The site posed a problem of mixed chemistry: aromatic and aliphatic side chains lay among arginines and other polar groups, spread over helices, strands and loops. A binder had to cover the greasy parts without stranding the charges. The target was a PadR family transcriptional regulator from Chloroflexota, and the binder a nanobody, numbered sequentially along its chain. All structures and changes in binding here were computed, and none was measured.

Target: MKTQTVTEQIENLSQELRRGVLPLAVLSMLGANKYGYALINDLEECGIKIDQGTLYPMLRRLEDKGLLQSSWVLEGARPRRYYQTSEEGREVLALLSTEFRSLNQLIENLLAEKPAK

Starting nanobody and first template: EVQLVESGGGLVQAGGSLRLSCAASGFTFDDHLITWYRQAPGKEREWVAAIDEEDKLYYADSVKGRFTISRDNSKNTVYLQMNSLKPEDTAVYYCNVNIDDENAFDKQYWGQGTQVTVSS

The two are predicted to dock like this:
């Protein structure tokens, strides 16, 4: 008997596909200023499960590259760090979006049935 | 274990000065936001001053020009120099650290507080 069903294989492969677009998703979602738990929840609602141990290093790398910026909000009972996509990050997001659309078209062409002639 | 101990509070006349200290153990201050908060009797806790991991300084409007926050990483200690004190500065002052680690965002630790009383 197989140790993994087709349903389990599709779930695993689908998560790999979604993780491959994670930087695009993060830059897009951080068009609005968000703190870490809000971002994890928003990604999960979009079907991307990610833990803090994977997301936090990515946020730091994107900030180190200048694609995200962060700030402390001190009002209220405790401080929170918020992240937002920078102006450079928005330029990169636009280019990544174009690249994603080109890749999607490539895949659609590969999957399309061609008429016999 | 993360621990924060405030000291340096006391009774002072209006116009006087005090220097508060926050000593840390279980972590180093140089990678984290350190914030001084205060709570007066019958009021909600409010932020006063902070220093972040890049040494950027933050001050509430009510204390700008009178209070100075600083950090001594060799002593793992953050200071709050309070000058030109006013009776409305009377409060318990708390040190807070925000520690972002891989397992939990926005982890907060608080000291026990130190009392500052400014008499008119």
């Amino acid at each position: 008997m197989k140790t993994q069903t087709v349903t389990e294989q599709i779930e695993n492969l689908s998560q790999e596909l979604r993780r491959g677009v994670l930087p695009l998703a993060v830059l897009s979602m951080l068009g609005a200023n968000k703190y870490g738990y809000a971002l994890i929840n928003d990604l999960e609602e979009c079907g991307i499960k990610i833990d803090q141990g994977t997301l936090y290093p990515m946020l730091r790398r994107l900030e180190d590259k200048g694609l995200l910026q962060s700030s402390w909000v001190l009002e209220g009972a405790r401080p929170r760090r918020y992240y937002q996509t920078s102006e450079e990050g928005r330029e990169v997001l636009a280019l990544l979006s174009t690249e994603f659309r080109s890749l999607n078209q490539l895949i659609e062409n590969l999957l399309a049935e061609k008429p016999a002639k | 274990e993360v621990q924060l101990v405030e000291s340096g509070g006391g009774l002072v006349q209006a116009g006087g000065s005090l220097r508060l200290s926050c000593a840390a153990s279980g972590f180093t201050f140089d990678d984290h936001l350190i914030t001084w908060y205060r709570q007066a009797p019958g009021k909600e806790r409010e932020w006063v001053a902070a220093i972040d991991e890049e040494d950027k300084l933050y001050y509430a409007d009510s204390v700008k020009g009178r209070f100075t926050i600083s950090r001594d990483n060799s002593k793992n200690t953050v200071y709050l120099q309070m000058n030109s004190l006013k009776p409305e500065d009377t409060a318990v002052y708390y040190c807070n650290v925000n520690i972002d680690d891989e397992n939990a965002f926005d982890k907060q630790y608080w000291g026990q507080g130190t009392q500052v009383t400014v008499s008119s």

In the first round, N103→S was predicted to preserve affinity. This CDR3 position only grazed target Q52 with either small polar side chain, so little seemed to be at stake. The template stayed.

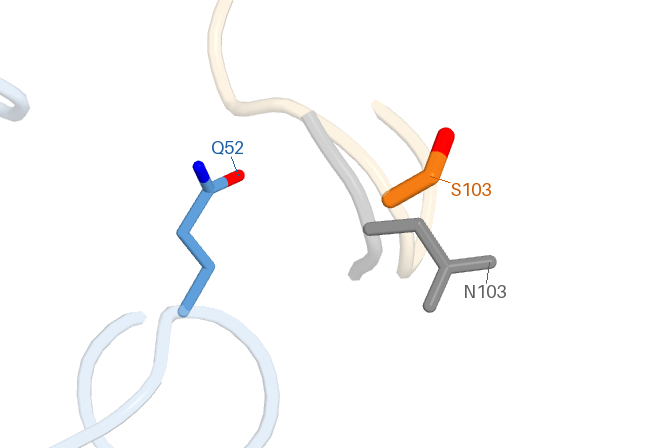
N103→S beside target Q52, with the old side chain gray, the new one orange and the target blue. Only one of the repeated predictions is pictured each time, with dashes for its possible hydrogen bonds; the text follows the consensus of the predictions, so the two can differ.

The T35→I + F105→W variant also kept its modelled affinity and was not adopted. In CDR1, isoleucine settled against target P79, while the larger CDR3 ring added target Y37 and I40 to its partners. The binder's framework Y37 lost its hold on target L74, A77 and R78, perhaps cancelling those gains.

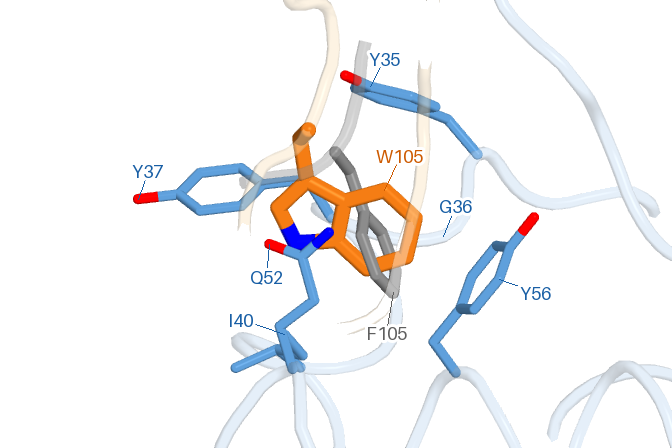
F105→W among target G36, Y37, I40, Q52 and Y56.

For L33→P + E53→D + Q108→F, the predicted consequence for complex formation was a loss. Binder L33 had rested on target W72 and P79, CDR2's E53 had paired with target R81, and CDR3's Q108 had lain along target R78 and P79. No reliable pose emerged to show which replacement mattered.

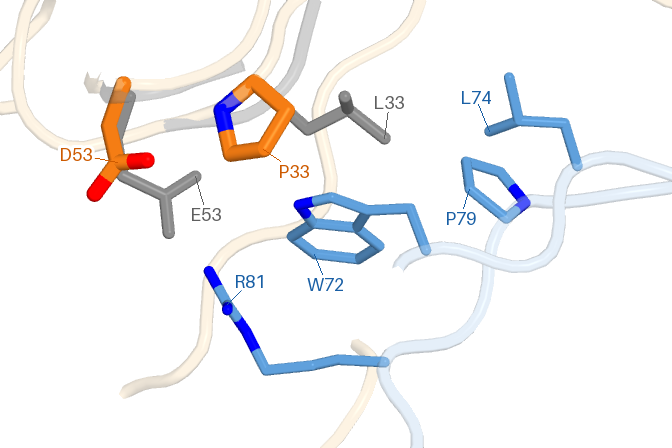
L33→P + E53→D laid onto the template's pose, near target W72, P79 and R81.

My read of the prediction for L33→F + F105→V was a large loss in affinity. The complex could not be placed with confidence. A ring at binder position 33 may have crowded target W72 and P79, or valine may have fallen short of target G36 and Y56.

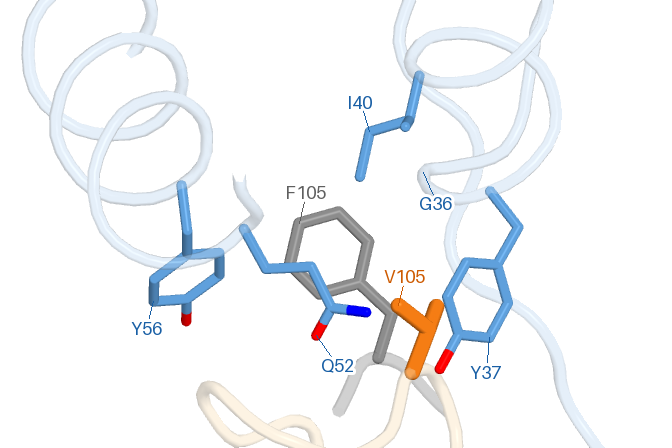
F105→V laid onto the template's pose, near target G36, Q52 and Y56.

L33→N + D52→T was predicted to lower affinity sharply, again without a trustworthy pose. Binder D52, in CDR2, had only brushed target W72, whereas asparagine made the nonpolar position 33 polar. Every L33 replacement had fared badly, which implicated the leucine without isolating it.

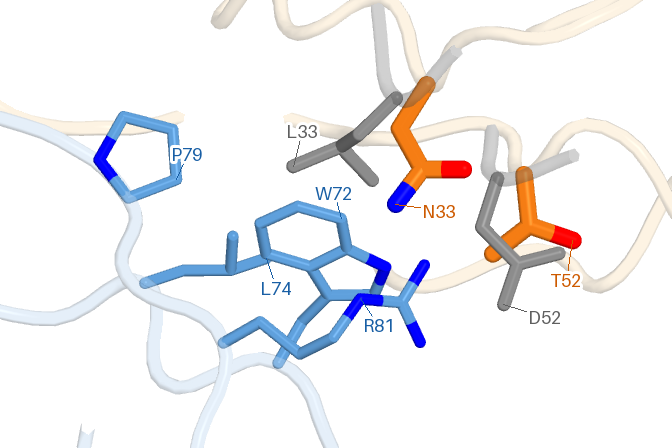
L33→N + D52→T laid onto the template's pose, near target W72, L74 and P79.

The F105→T variant kept its computed affinity, and the template stood. Threonine gave up the ring's packing against target G36, Q52 and Y56 but retained the backbone hydrogen bond to Q52. The ring was apparently dispensable in this setting.

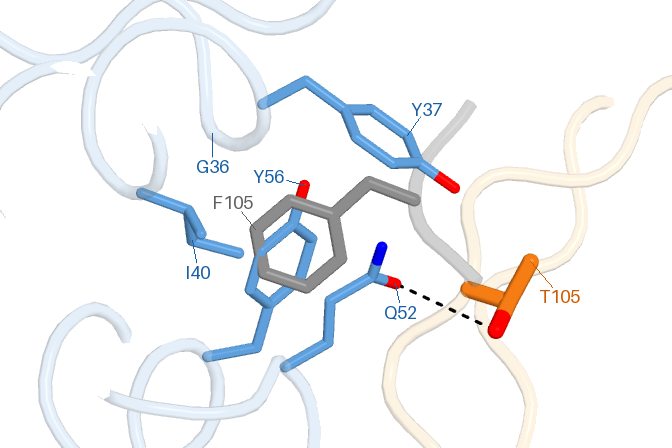
F105→T near target G36, Q52 and Y56.

For D31→H + D100→E, the predicted consequence was a large gain, and it became the template. In CDR1, D31 had made no lasting contact. Histidine hydrogen-bonded to target R60 and Y83 and lay against both and R81, as suits a flat, polar ring. CDR3's E100 traded a salt bridge with target R81 for packing there and hydrogen bonds to target Y56 and Y83.

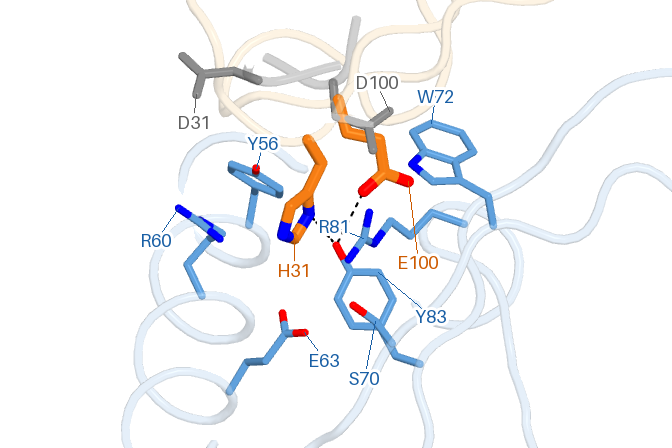
D31→H + D100→E near target Y56, R60, R81 and Y83, with the old binder laid onto the new pose.

I read H32→Y as a large loss in predicted affinity. This CDR1 residue lost its backbone hydrogen bond to target W72, and neighbouring H31 let go of target Y83. The larger ring may have shifted the loop in this template.

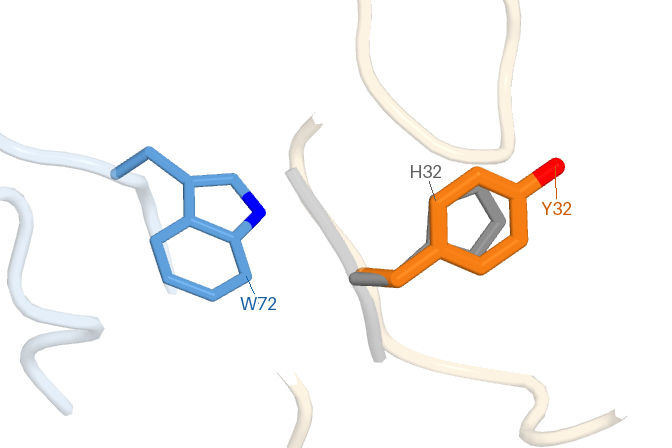
H32→Y beside target W72.

D30→I was computed to lower affinity. The CDR1 aspartate had only skimmed target Y56 and R60, and isoleucine found no stable partner. The cost looked indirect, since binder H31 lost contacts with target R60, R81 and Y83.

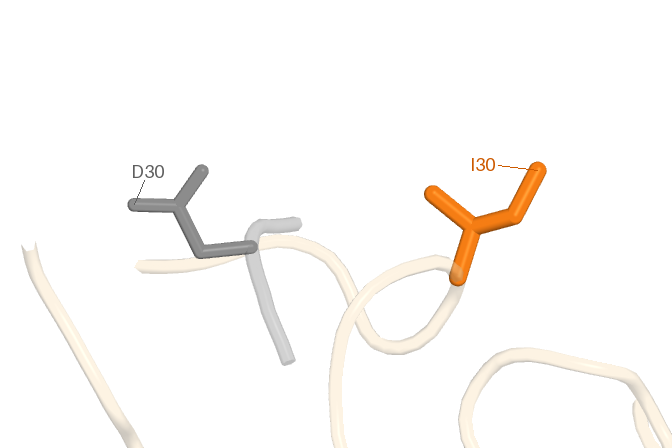
D30→I, with the old binder laid onto the new pose.

The D101→S + N103→R + Q108→E variant held its predicted affinity and was set aside. In CDR3, R103 gained a backbone hydrogen bond to target Q52, E108 loosened from target R78, and S101 remained peripheral. Together, these changes of charge seemed tolerated.

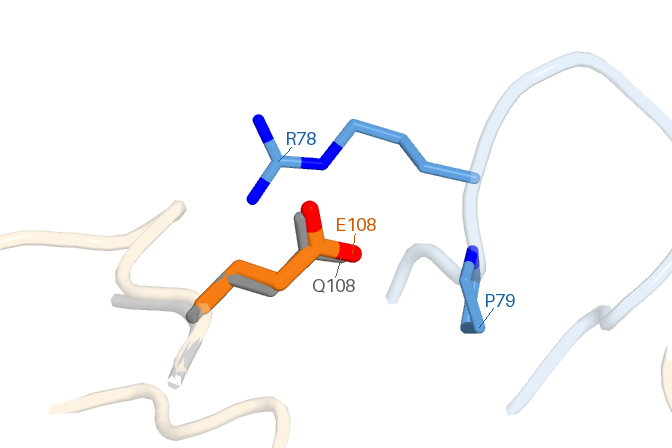
Q108→E beside target R78 and P79.

For E100→D, the modelled consequence was a gain, and it was carried forward. The shorter acid kept the hydrogen bonds to target Y56 and Y83, while binder N98 gained one to target R78, perhaps reflecting a better-seated CDR3. The template now differed from the start only by D31→H, which isolated histidine as the source of the earlier improvement.

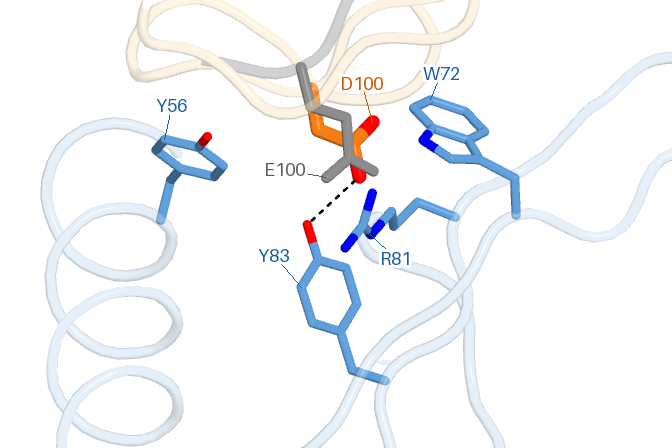
E100→D among target Y56, W72, R81 and Y83.

My read on D30→N + H32→Y + Y58→R was a predicted gain, and all three entered the template. In CDR2, arginine preserved tyrosine's packing against target L74 and added a hydrogen bond to the backbone of target W72. Binder N30 stayed marginal, while Y32, harmful alone earlier, now kept its backbone bond to target W72. Arginine's long stem and donor tip offered a plausible explanation, but its contribution was not isolated.

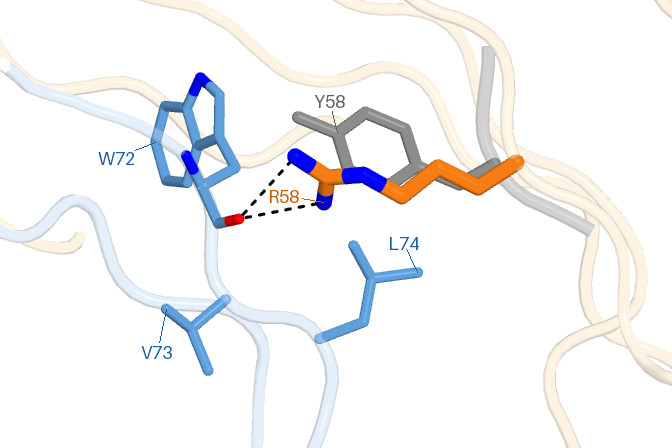
Y58→R beside target W72, V73 and L74.

F29→G + I99→F was predicted to weaken binding. Binder position 29 lost its backbone hydrogen bond to target R60, and binder H31 withdrew from target Y56, possibly because glycine loosened CDR1. In CDR3, position 99 still only grazed target W72.

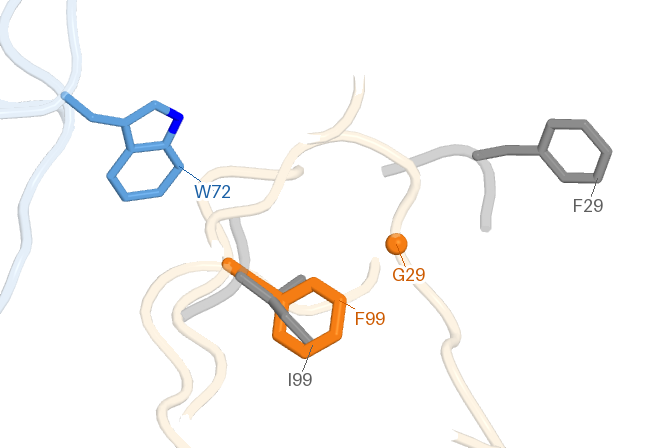
F29→G + I99→F near target W72, with the old binder laid onto the new pose.

The H31→K + Y32→H variant lost much of its modelled affinity. Neither new residue held the target, so H31's network with target Y56, R60, E63, R81 and Y83 disappeared. A flexible cation was probably a poor substitute for a ring lying beside arginines, although the two replacements were not separated.

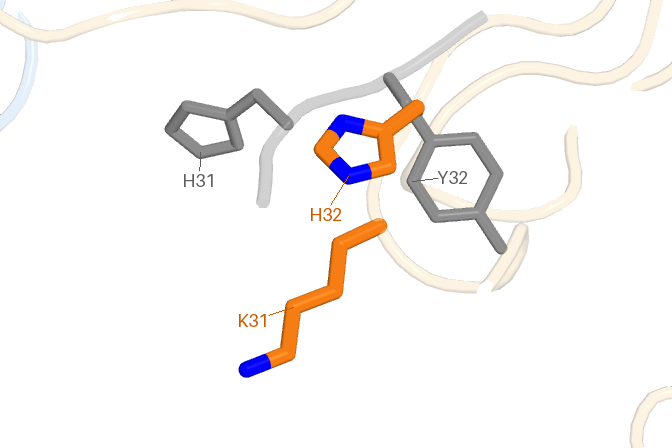
H31→K + Y32→H, with the old binder laid onto the new pose.

For N98→H + D101→K, the expected consequence for binding was a large loss. Histidine kept CDR3's packing against target W72 and P79 but lacked asparagine's hydrogen bond to target R78. Lysine hardly reached the target, though its positive charge may have been unwelcome at an arginine-rich site.

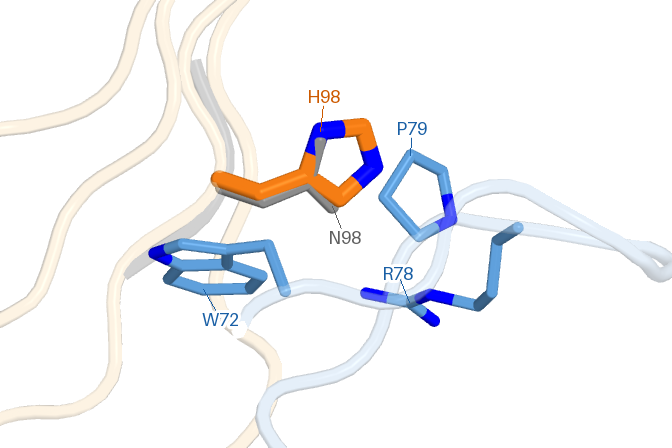
N98→H among target W72, R78 and P79.

I read F29→Q + N103→H + D106→F as a steep fall in predicted affinity. CDR3's D106 had formed a salt bridge with target R80 and a backbone hydrogen bond to target R78, which phenylalanine exchanged for packing against target Y37 and R78. Binder Q29 lost the bond to target R60, while H103 kept the one to target Q52. The new packing apparently could not repay the polar losses.

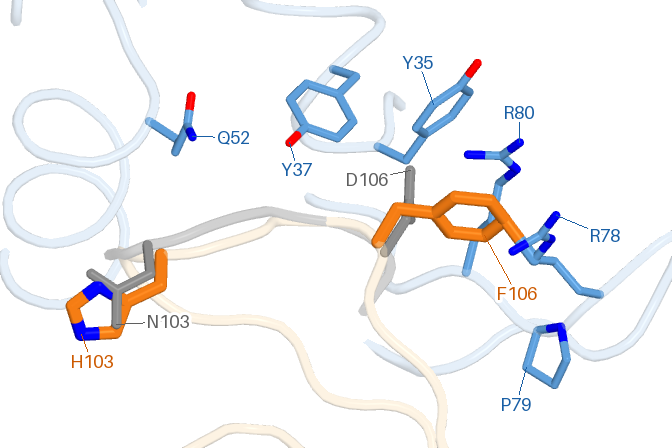
D106→F + N103→H near target Y37, Q52, R78 and R80.

I99→L + A104→I + D106→S was computed to reduce affinity greatly. Binder positions 99 and 104 had little contact before or after, but serine forfeited the salt bridge with target R80. CDR1 also slipped from target Y56 and R60, so the damage may have spread beyond CDR3.

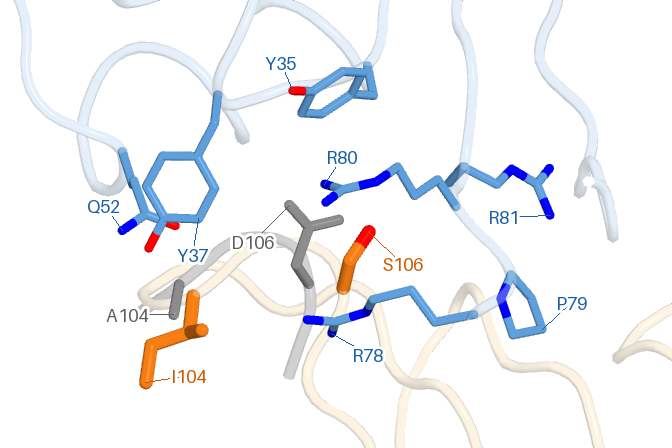
D106→S + A104→I near target Y37, Q52, R78 and R80.

The I99→M variant suffered a large loss of predicted affinity. Both side chains merely brushed target W72, so their own contacts did not explain it. Binder F29 and H31 lost hydrogen bonds to target R60 and Y56 respectively, suggesting that the branched isoleucine had helped position CDR1.

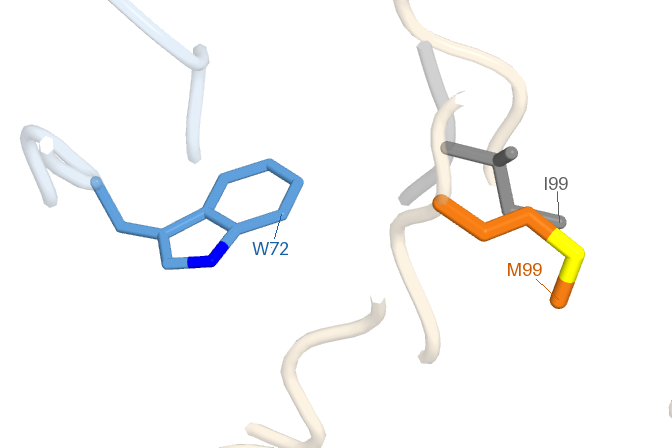
I99→M beside target W72.

The best design came from round twelve and carried D30→N + D31→H + H32→Y + Y58→R. It had a confidently modelled interface and was predicted to bind far better than the start.

Final nanobody: EVQLVESGGGLVQAGGSLRLSCAASGFTFNHYLITWYRQAPGKEREWVAAIDEEDKLRYADSVKGRFTISRDNSKNTVYLQMNSLKPEDTAVYYCNVNIDDENAFDKQYWGQGTQVTVSS

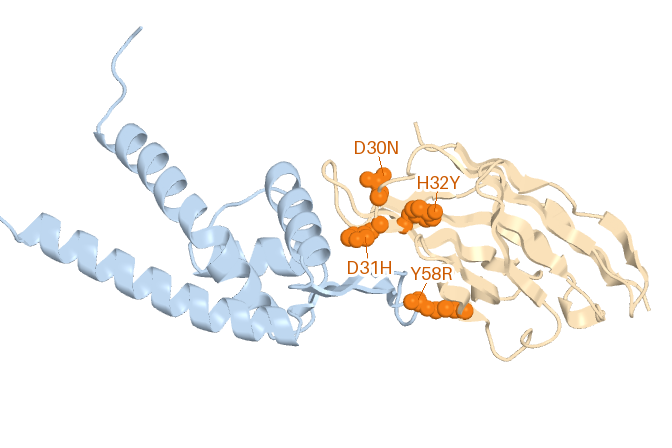
The final complex, with the target pale blue, the binder pale orange and side chains changed from the start as orange spheres.

Above all, the predictions favored histidine at binder position 31, a compact polar ring able to pack and hydrogen-bond among target Y56, R60, E63, R81 and Y83. Evidence from combined replacements supported leucine at binder position 33 for target W72, L74 and P79, and arginine at 58 for the same patch, the latter tested only alongside N30 and Y32. It likewise supported keeping the binder's acidic E53 and D106 opposite target R81 and R80, and its N98 amide beside target R78. At binder position 100, aspartate was preferred to glutamate. Binder F105 packed broadly in the final model, although threonine and tryptophan had been tolerated in the starting template, and position 103 appeared permissive.

The predictions argued against variants that put lysine at binder position 31, replaced L33 or removed the acid at 106, and against H32→Y alone. They also favored retaining binder F29 and I99 and a small polar residue at 30. Those side chains did little directly at the interface, yet the variants that departed from them loosened H31's hold on the target.